Biochemist: The target is a jacalin-like lectin domain-containing protein from Pontibacter: MELLHWKQENLTSRKYTVSDENGVVGALAFKGWASNDADFSSERINLYFQRKGWLQHDVTICFKDEVIGMSKTSGFGKTTTTLVTGEQFTFGGKASDSSRDLFDEAGSSLMHFEQGSFSNSIGRISIARDIPELTKLLLVATGLYFKHLSQ

The starting nanobody, numbered sequentially along its chain, is: EVQLVESGGGLVQPGGSLRLSCAASGFTFSDYAMSWVRQAPGKGLEWIGVIRKNGEAAYNPSLKSLVTISRDNSKNTLYLQMNSLRAEDTATYYCARPPSTIERYLSKSAIIWGQGTTVTVSS

The predicted pose of the binder on its target:
């Protein structure tokens, strides 16, 4: 099991940093002070999240100005993302009010997102199994994005 | 050798419909997700959608009401149905076999592309 930490910066920035024991691995920053569009930046890849659709449930994930995935939220609060490769994962909550998971197609948890016990602006990301590095960054960014939208 | 050959492009009037085909060979077609991508003149690549091995498709939200992707695994053929075409749908349309994992895509592993077929929507 791998463990990462997320930290929400001050209230005016709407920015999250993600770190491991060696330092910051990426950051998610929402545009402006009210937009649901966001950039994820890291040394390896940069992603752009854009809210699409008139029901405000459709989100596209872009890499180098190309759509690489799209997310659709059901009436029960589950968000399913389908990637250009046909791979699929689902974001949802099942345990405590403050925690969320990314699930594979079999329903097994890939990542578990939770808030810290003594601060609402920090928390942990528990990664259940070995995930390739770029895929891990994509999943971390996506999970933090939807966790933010679900608060 | 892996080959993807698109057909069915051409000139169509606004409001018209067109069905594109992509004949696949040199690999086990039923084992891969397949995609359609387009490029309008002077623009970047625009992902249209992906069809999974099981036939379930997901679409770029900007295009979801305009297109339908289907596949016939017995004929090794991928299809794109386009309806209510507009001038802005003028583009070269490519059939693509993406890498099997997003890790490979993000690391810029080779996508297998067809030659493309040109659709022109004009009066």
């Amino acid at each position: 099991m791998e463990l990462l930490h997320w930290k929400q910066e001050n209230l005016t920035s709407r920015k999250y940093t993600v770190s491991d024991e060696n330092g910051v691995v990426g950051a998610l920053a929402f545009k402006g002070w009210a937009s649901n569009d966001a950039d994820f930046s890291s040394e390896r890849i940069n992603l752009y999240f854009q809210r699409k659709g008139w029901l405000q449930h459709d989100v596209t994930i872009c890499f180098k100005d190309e759509v690489i995935g799209m997310s659709k939220t059901s009436g029960f609060g589950k968000t399913t993302t389908t990637l250009v490769t046909g791979e699929q994962f689902t974001f949802g909550g099942k345990a405590s009010d403050s925690s969320r998971d990314l699930f594979d197609e079999a329903g097994s948890s890939l990542m578990h997102f939770e808030q810290g016990s003594f601060s609402n602006s920090i928390g942990r990301i528990s990664i259940a199994r070995d995930i390739p590095e770029l895929t891990k960054l994509l999943l971390v960014a996506t999970g933090l994005y939807f966790k933010h939208l679900s608060q | 050798e892996v080959q993807l050959v698109e057909s069915g492009g051409g000139l169509v009037q606004p409001g018209g419909s067109l069905r594109l085909s992509c004949a696949a060979s040199g690999f086990t077609f039923s084992d891969y997700a397949m995609s359609w991508v387009r490029q309008a003149p002077g623009k970047g690549l625009e992902w249209i959608g992906v069809i999974r091995k099981n036939g379930e498709a997901a679409y770029n939200p900007s295009l979801k009401s305009l297109v339908t992707i289907s596949r016939d695994n017995s004929k090794n053929t991928l299809y794109l149905q386009m309806n209510s075409l507009r001038a802005e749908d003028t583009a070269t349309y490519y059939c693509a076999r993406p890498p099997s994992t997003i890790e490979r895509y993000l690391s810029k592993s080779a996508i297998i592309w067809g030659q493309g077929t040109t659709v022109t929507v004009s009066s």

Structural biologist: All structures and outcomes here come from comparing computed models of the interface, not from measurement.

Biochemist: What does Pro99Leu in the binder's CDR3 do?

Structural biologist: It is predicted to destabilize the complex severely. Either side chain only grazes target Thr85, so direct contacts don't explain it. Proline's rigidity may help shape the loop.

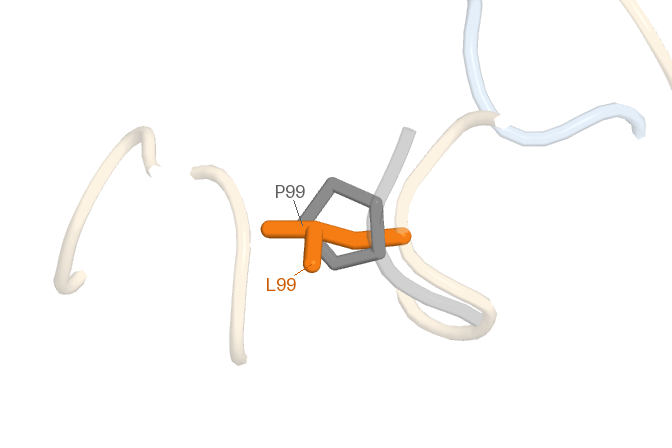
Pro99Leu, with the old side chain gray and the new one orange; target residues, blue in close-ups, are too distant to appear. In every panel, a dashed line is a polar contact in that particular model; a bond that most other predictions lack is treated as absent in the text.

Biochemist: And Arg52Lys in CDR2?

Structural biologist: The prediction is a less stable complex. Lysine keeps the salt bridge to target Glu105 and the hydrogen bond to target Gln88, but loses the packing against Gln88 and a hydrogen bond to the target's Gly86 backbone. Arginine's broad guanidinium group probably serves more partners at once.

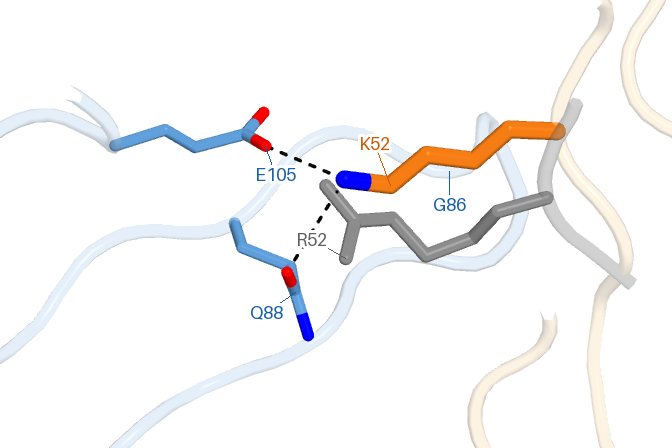
Arg52Lys with target Gly86, Gln88 and Glu105.

Biochemist: How about Ser107Asn in CDR3?

Structural biologist: This mutation is predicted to stabilize the complex, and it enters the working design. Both residues merely brush target Leu134, so the benefit may be indirect: binder Ile102, Tyr105 and Leu106 gain packing against target Thr85, Glu66 and Ile45, respectively.

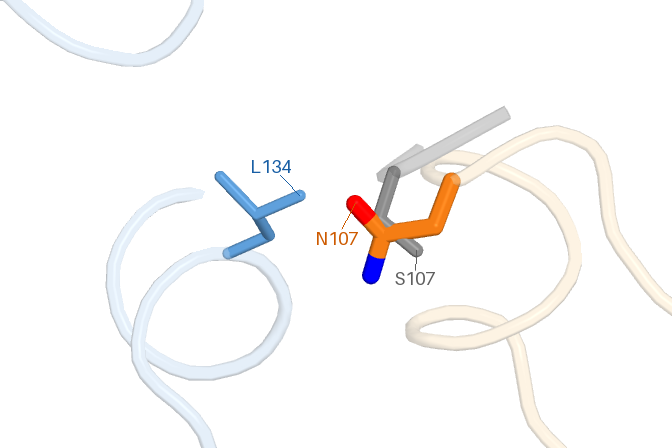
Ser107Asn beside target Leu134.

Biochemist: What about Tyr105Phe, Leu106Phe and Asn107Gly together?

Structural biologist: They are predicted to destabilize the complex greatly. In the working design, Tyr105 hydrogen-bonds to target Glu66, and Leu106 fits against target Ile45, Phe63 and Leu134. The variant cannot be placed reliably, so its contacts are unknown and no single mutation takes the blame.

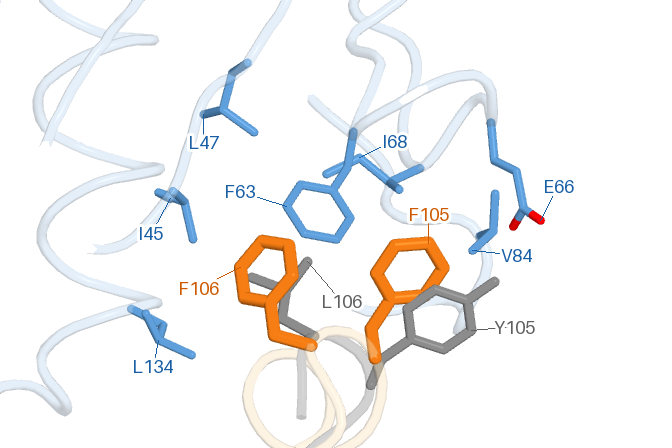
Tyr105Phe and Leu106Phe near target Ile45, Phe63, Glu66 and Leu134.

Biochemist: What happens with Val50Trp in CDR2?

Structural biologist: Strong destabilization is predicted. Valine rests against target Val84, while the tryptophan variant has no trustworthy binding orientation. The large ring may be hard to accommodate in this particular sequence background.

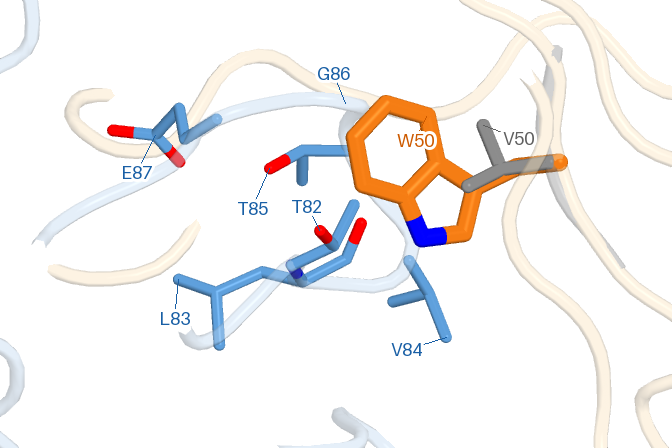
Val50Trp laid onto the earlier design's pose, with target Thr82 through Glu87.

Biochemist: And Ala33Gly, Glu56Asp and Tyr105Leu, one in each CDR?

Structural biologist: The complex is predicted to be far less stable. Gly33 only skims target Thr85, and the shorter Asp56 loses a hydrogen bond to target Gln88. Leu105 keeps target Ile68 but gives up tyrosine's contacts with target Glu66, Val84 and Thr85. This variant cannot show which change matters.

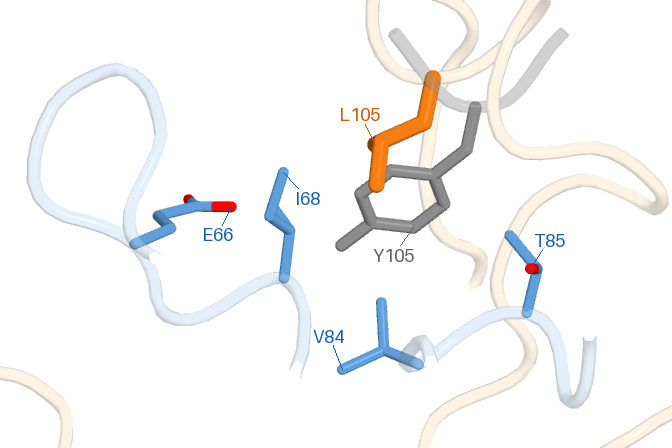
Tyr105Leu with target Glu66, Ile68, Val84 and Thr85.

Biochemist: How does Pro99Thr fare?

Structural biologist: It is predicted to destabilize the complex. Threonine, like proline, hardly reaches target Thr85, but binder Ser35 loses its hydrogen bond to the target's Val84 backbone and binder Tyr105 shifts its packing. Both replacements at position 99 fit the idea that proline organizes CDR3.

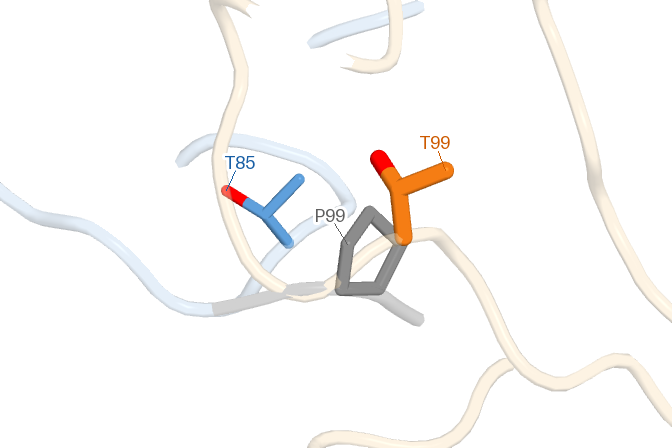
Pro99Thr beside target Thr85.

Biochemist: What of Val50Asn, Arg52Tyr and Thr101His?

Structural biologist: A large loss of stability is predicted, with no dependable model of the new contacts. A polar amide replaces the valine against target Val84, the charge that paired with target Glu105 disappears, and a ring enters a position at the interface's edge. Any of these could contribute.

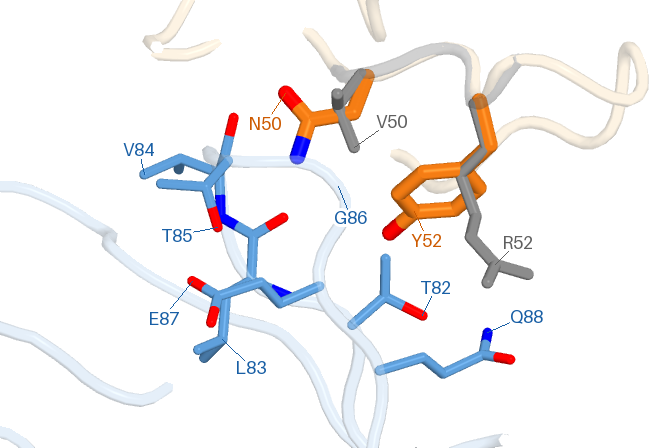
Val50Asn and Arg52Tyr laid onto the earlier design's pose, with target Thr82 through Gln88.

Biochemist: And Val50Trp, Ser100Lys and Tyr105Phe together?

Structural biologist: This combination is predicted to stabilize the complex, and all three join the working design. Where valine reached only target Val84, Trp50 also covers target Val67 through Met70, Thr82 and Leu83, and hydrogen-bonds to the Leu83 backbone. Phe105 lacks the hydroxyl that bonded to target Glu66 and lies against nonpolar target Phe63, Ile68 and Val84. Lys100, like serine, makes little contact.

Tryptophan alone is strongly unfavorable, so it seems to need one or both partners, though which is unclear.

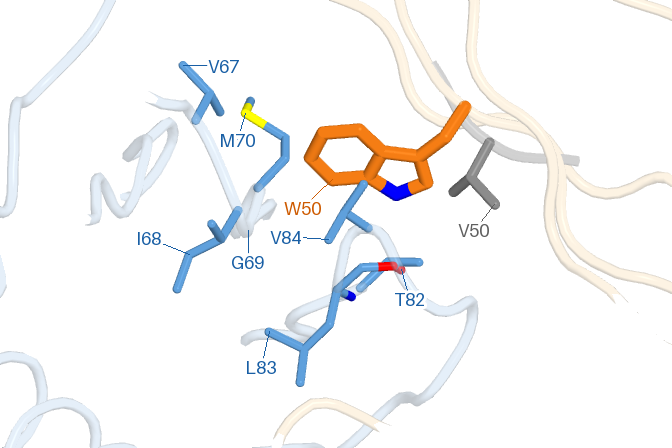
Val50Trp with target Val67 through Met70 and Thr82 through Val84.

Biochemist: What does Glu56Asp do by itself?

Structural biologist: Predicted stability is essentially unchanged, and Glu56 stays. In this background glutamate only grazes target Gln88, and aspartate makes no lasting contact, so there is apparently little to lose.

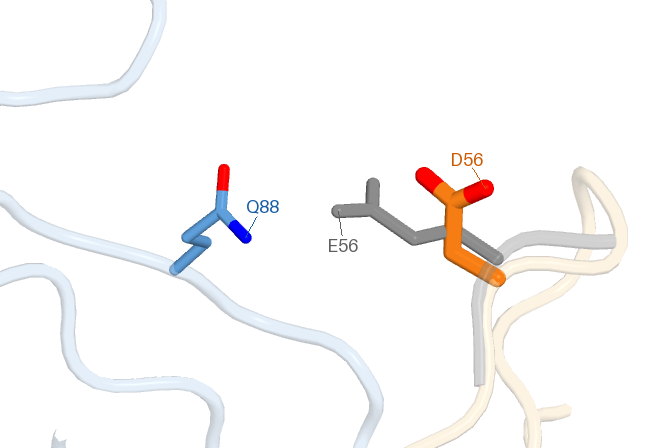
Glu56Asp near target Gln88.

Biochemist: And Ala58Val in CDR2?

Structural biologist: Valine is predicted to stabilize the complex and is carried forward. Alanine has no consistent contact in the working design, whereas valine reaches target Met70 and Thr82, and binder Trp47 also gains contact with Met70. The two extra methyl groups probably fill a gap.

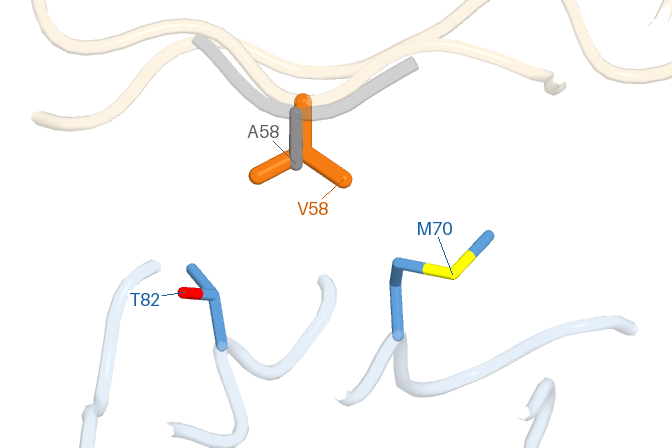
Ala58Val with target Met70 and Thr82.

Biochemist: What about Arg52Pro, Glu56Asp and Ile102Val?

Structural biologist: Together they are predicted to destabilize the complex. Proline forfeits arginine's hydrogen bonds to target Gly86 and Gln88 and its salt bridge to target Glu105. Val102 keeps most of isoleucine's contacts but no longer reaches target Ile68. Since Glu56Asp alone is neutral, the other two are likelier causes, though they can't be separated.

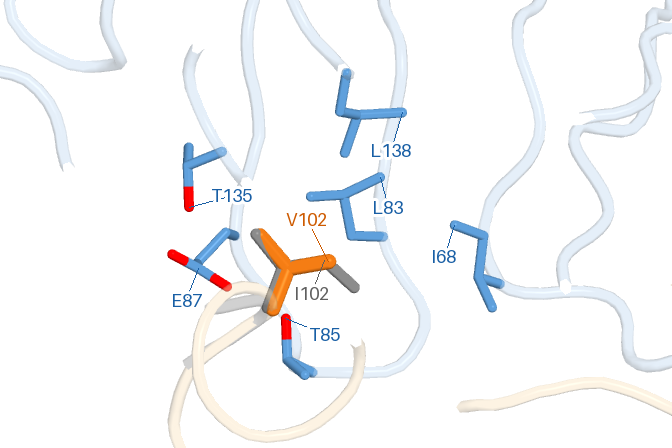
Ile102Val with target Ile68, Leu83, Glu87, Thr135 and Leu138.

Biochemist: How does Phe105Leu fare?

Structural biologist: It leaves predicted stability about the same, so Phe105 remains. Leucine holds on to target Ile68 while losing target Phe63 and Val84, which suggests that a ring is not essential in this background.

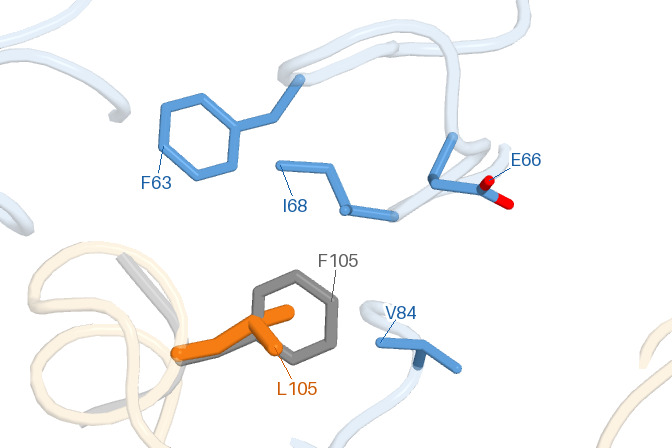
Phe105Leu with target Phe63, Glu66, Ile68 and Val84.

Biochemist: And Trp50Val, Lys100Ser and Ile102Leu?

Structural biologist: This variant is predicted to destabilize the complex sharply. Val50 makes only glancing contacts in place of tryptophan's broad packing and hydrogen bond, while position 100 stays peripheral. Leu102 keeps its backbone hydrogen bond to target Glu87 but loses packing against target Leu83, Glu87 and Thr135. Poorer fit at either 50 or 102 could be responsible.

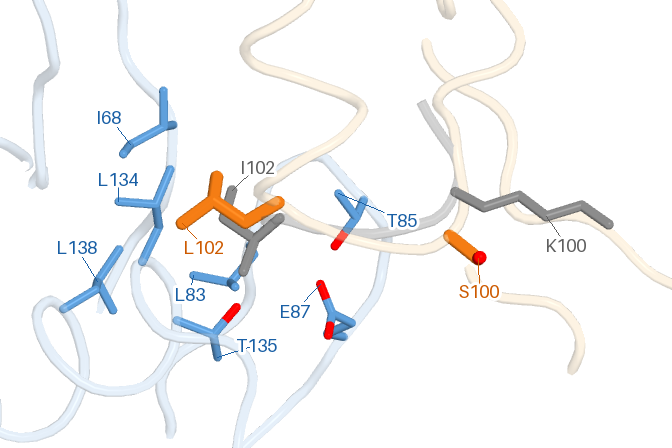
Ile102Leu and Lys100Ser near target Ile68, Leu83, Glu87, Thr135 and Leu138.

Biochemist: What does Trp50Tyr do?

Structural biologist: No appreciable change in stability is predicted, and the working design keeps Trp50. Tyrosine gives up packing along target Val67 through Met70, but sits against target Thr82, Leu83 and Val84. It hydrogen-bonds to the target backbone at Met70 and Thr82 instead of Leu83, which may compensate for its smaller ring.

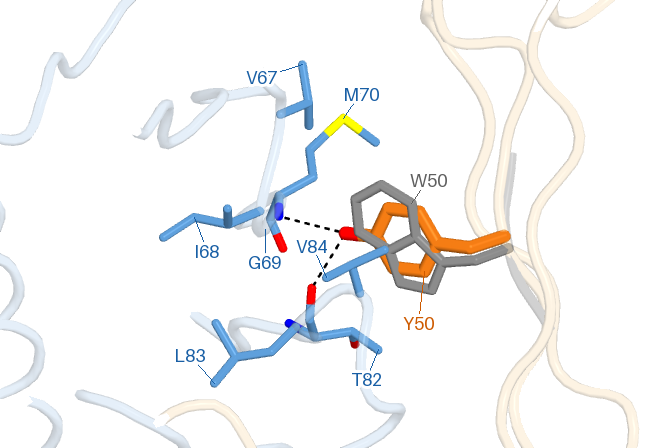
Trp50Tyr with target Val67 through Met70 and Thr82 through Val84.

Biochemist: Which design comes out best overall?

Structural biologist: The one carrying Val50Trp, Ala58Val, Ser100Lys, Tyr105Phe and Ser107Asn, predicted to form a far more stable complex than the starting nanobody: EVQLVESGGGLVQPGGSLRLSCAASGFTFSDYAMSWVRQAPGKGLEWIGWIRKNGEAVYNPSLKSLVTISRDNSKNTLYLQMNSLRAEDTATYYCARPPKTIERFLNKSAIIWGQGTTVTVSS

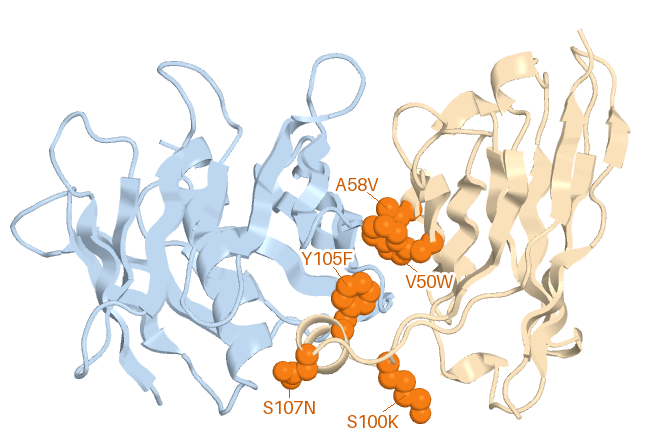
The final complex, with the target pale blue, the binder pale orange and the mutated side chains as orange spheres.

Biochemist: So what does this target want from a binder?

Structural biologist: The predictions favor nonpolar coverage of the target strands bearing Ile68, Met70, Leu83 and Val84. On the binder, that means valine over alanine at 58 and a hydrogen-bonding aromatic, tryptophan or tyrosine, at 50, seen to work alongside Lys100 and Phe105. With Trp50 in place, leucine also serves at 105. Arginine is favored at 52, where it links target Gly86, Gln88 and Glu105.

In CDR3, Ile102 and Leu106 extend the nonpolar contact onto the target helix bearing Leu134 and Leu138. Binder Glu103, never varied, hydrogen-bonds to that helix, and asparagine is preferred to serine at 107. The predictions argue against replacing binder Pro99, treating lysine as equivalent to Arg52, or introducing Trp50 on its own.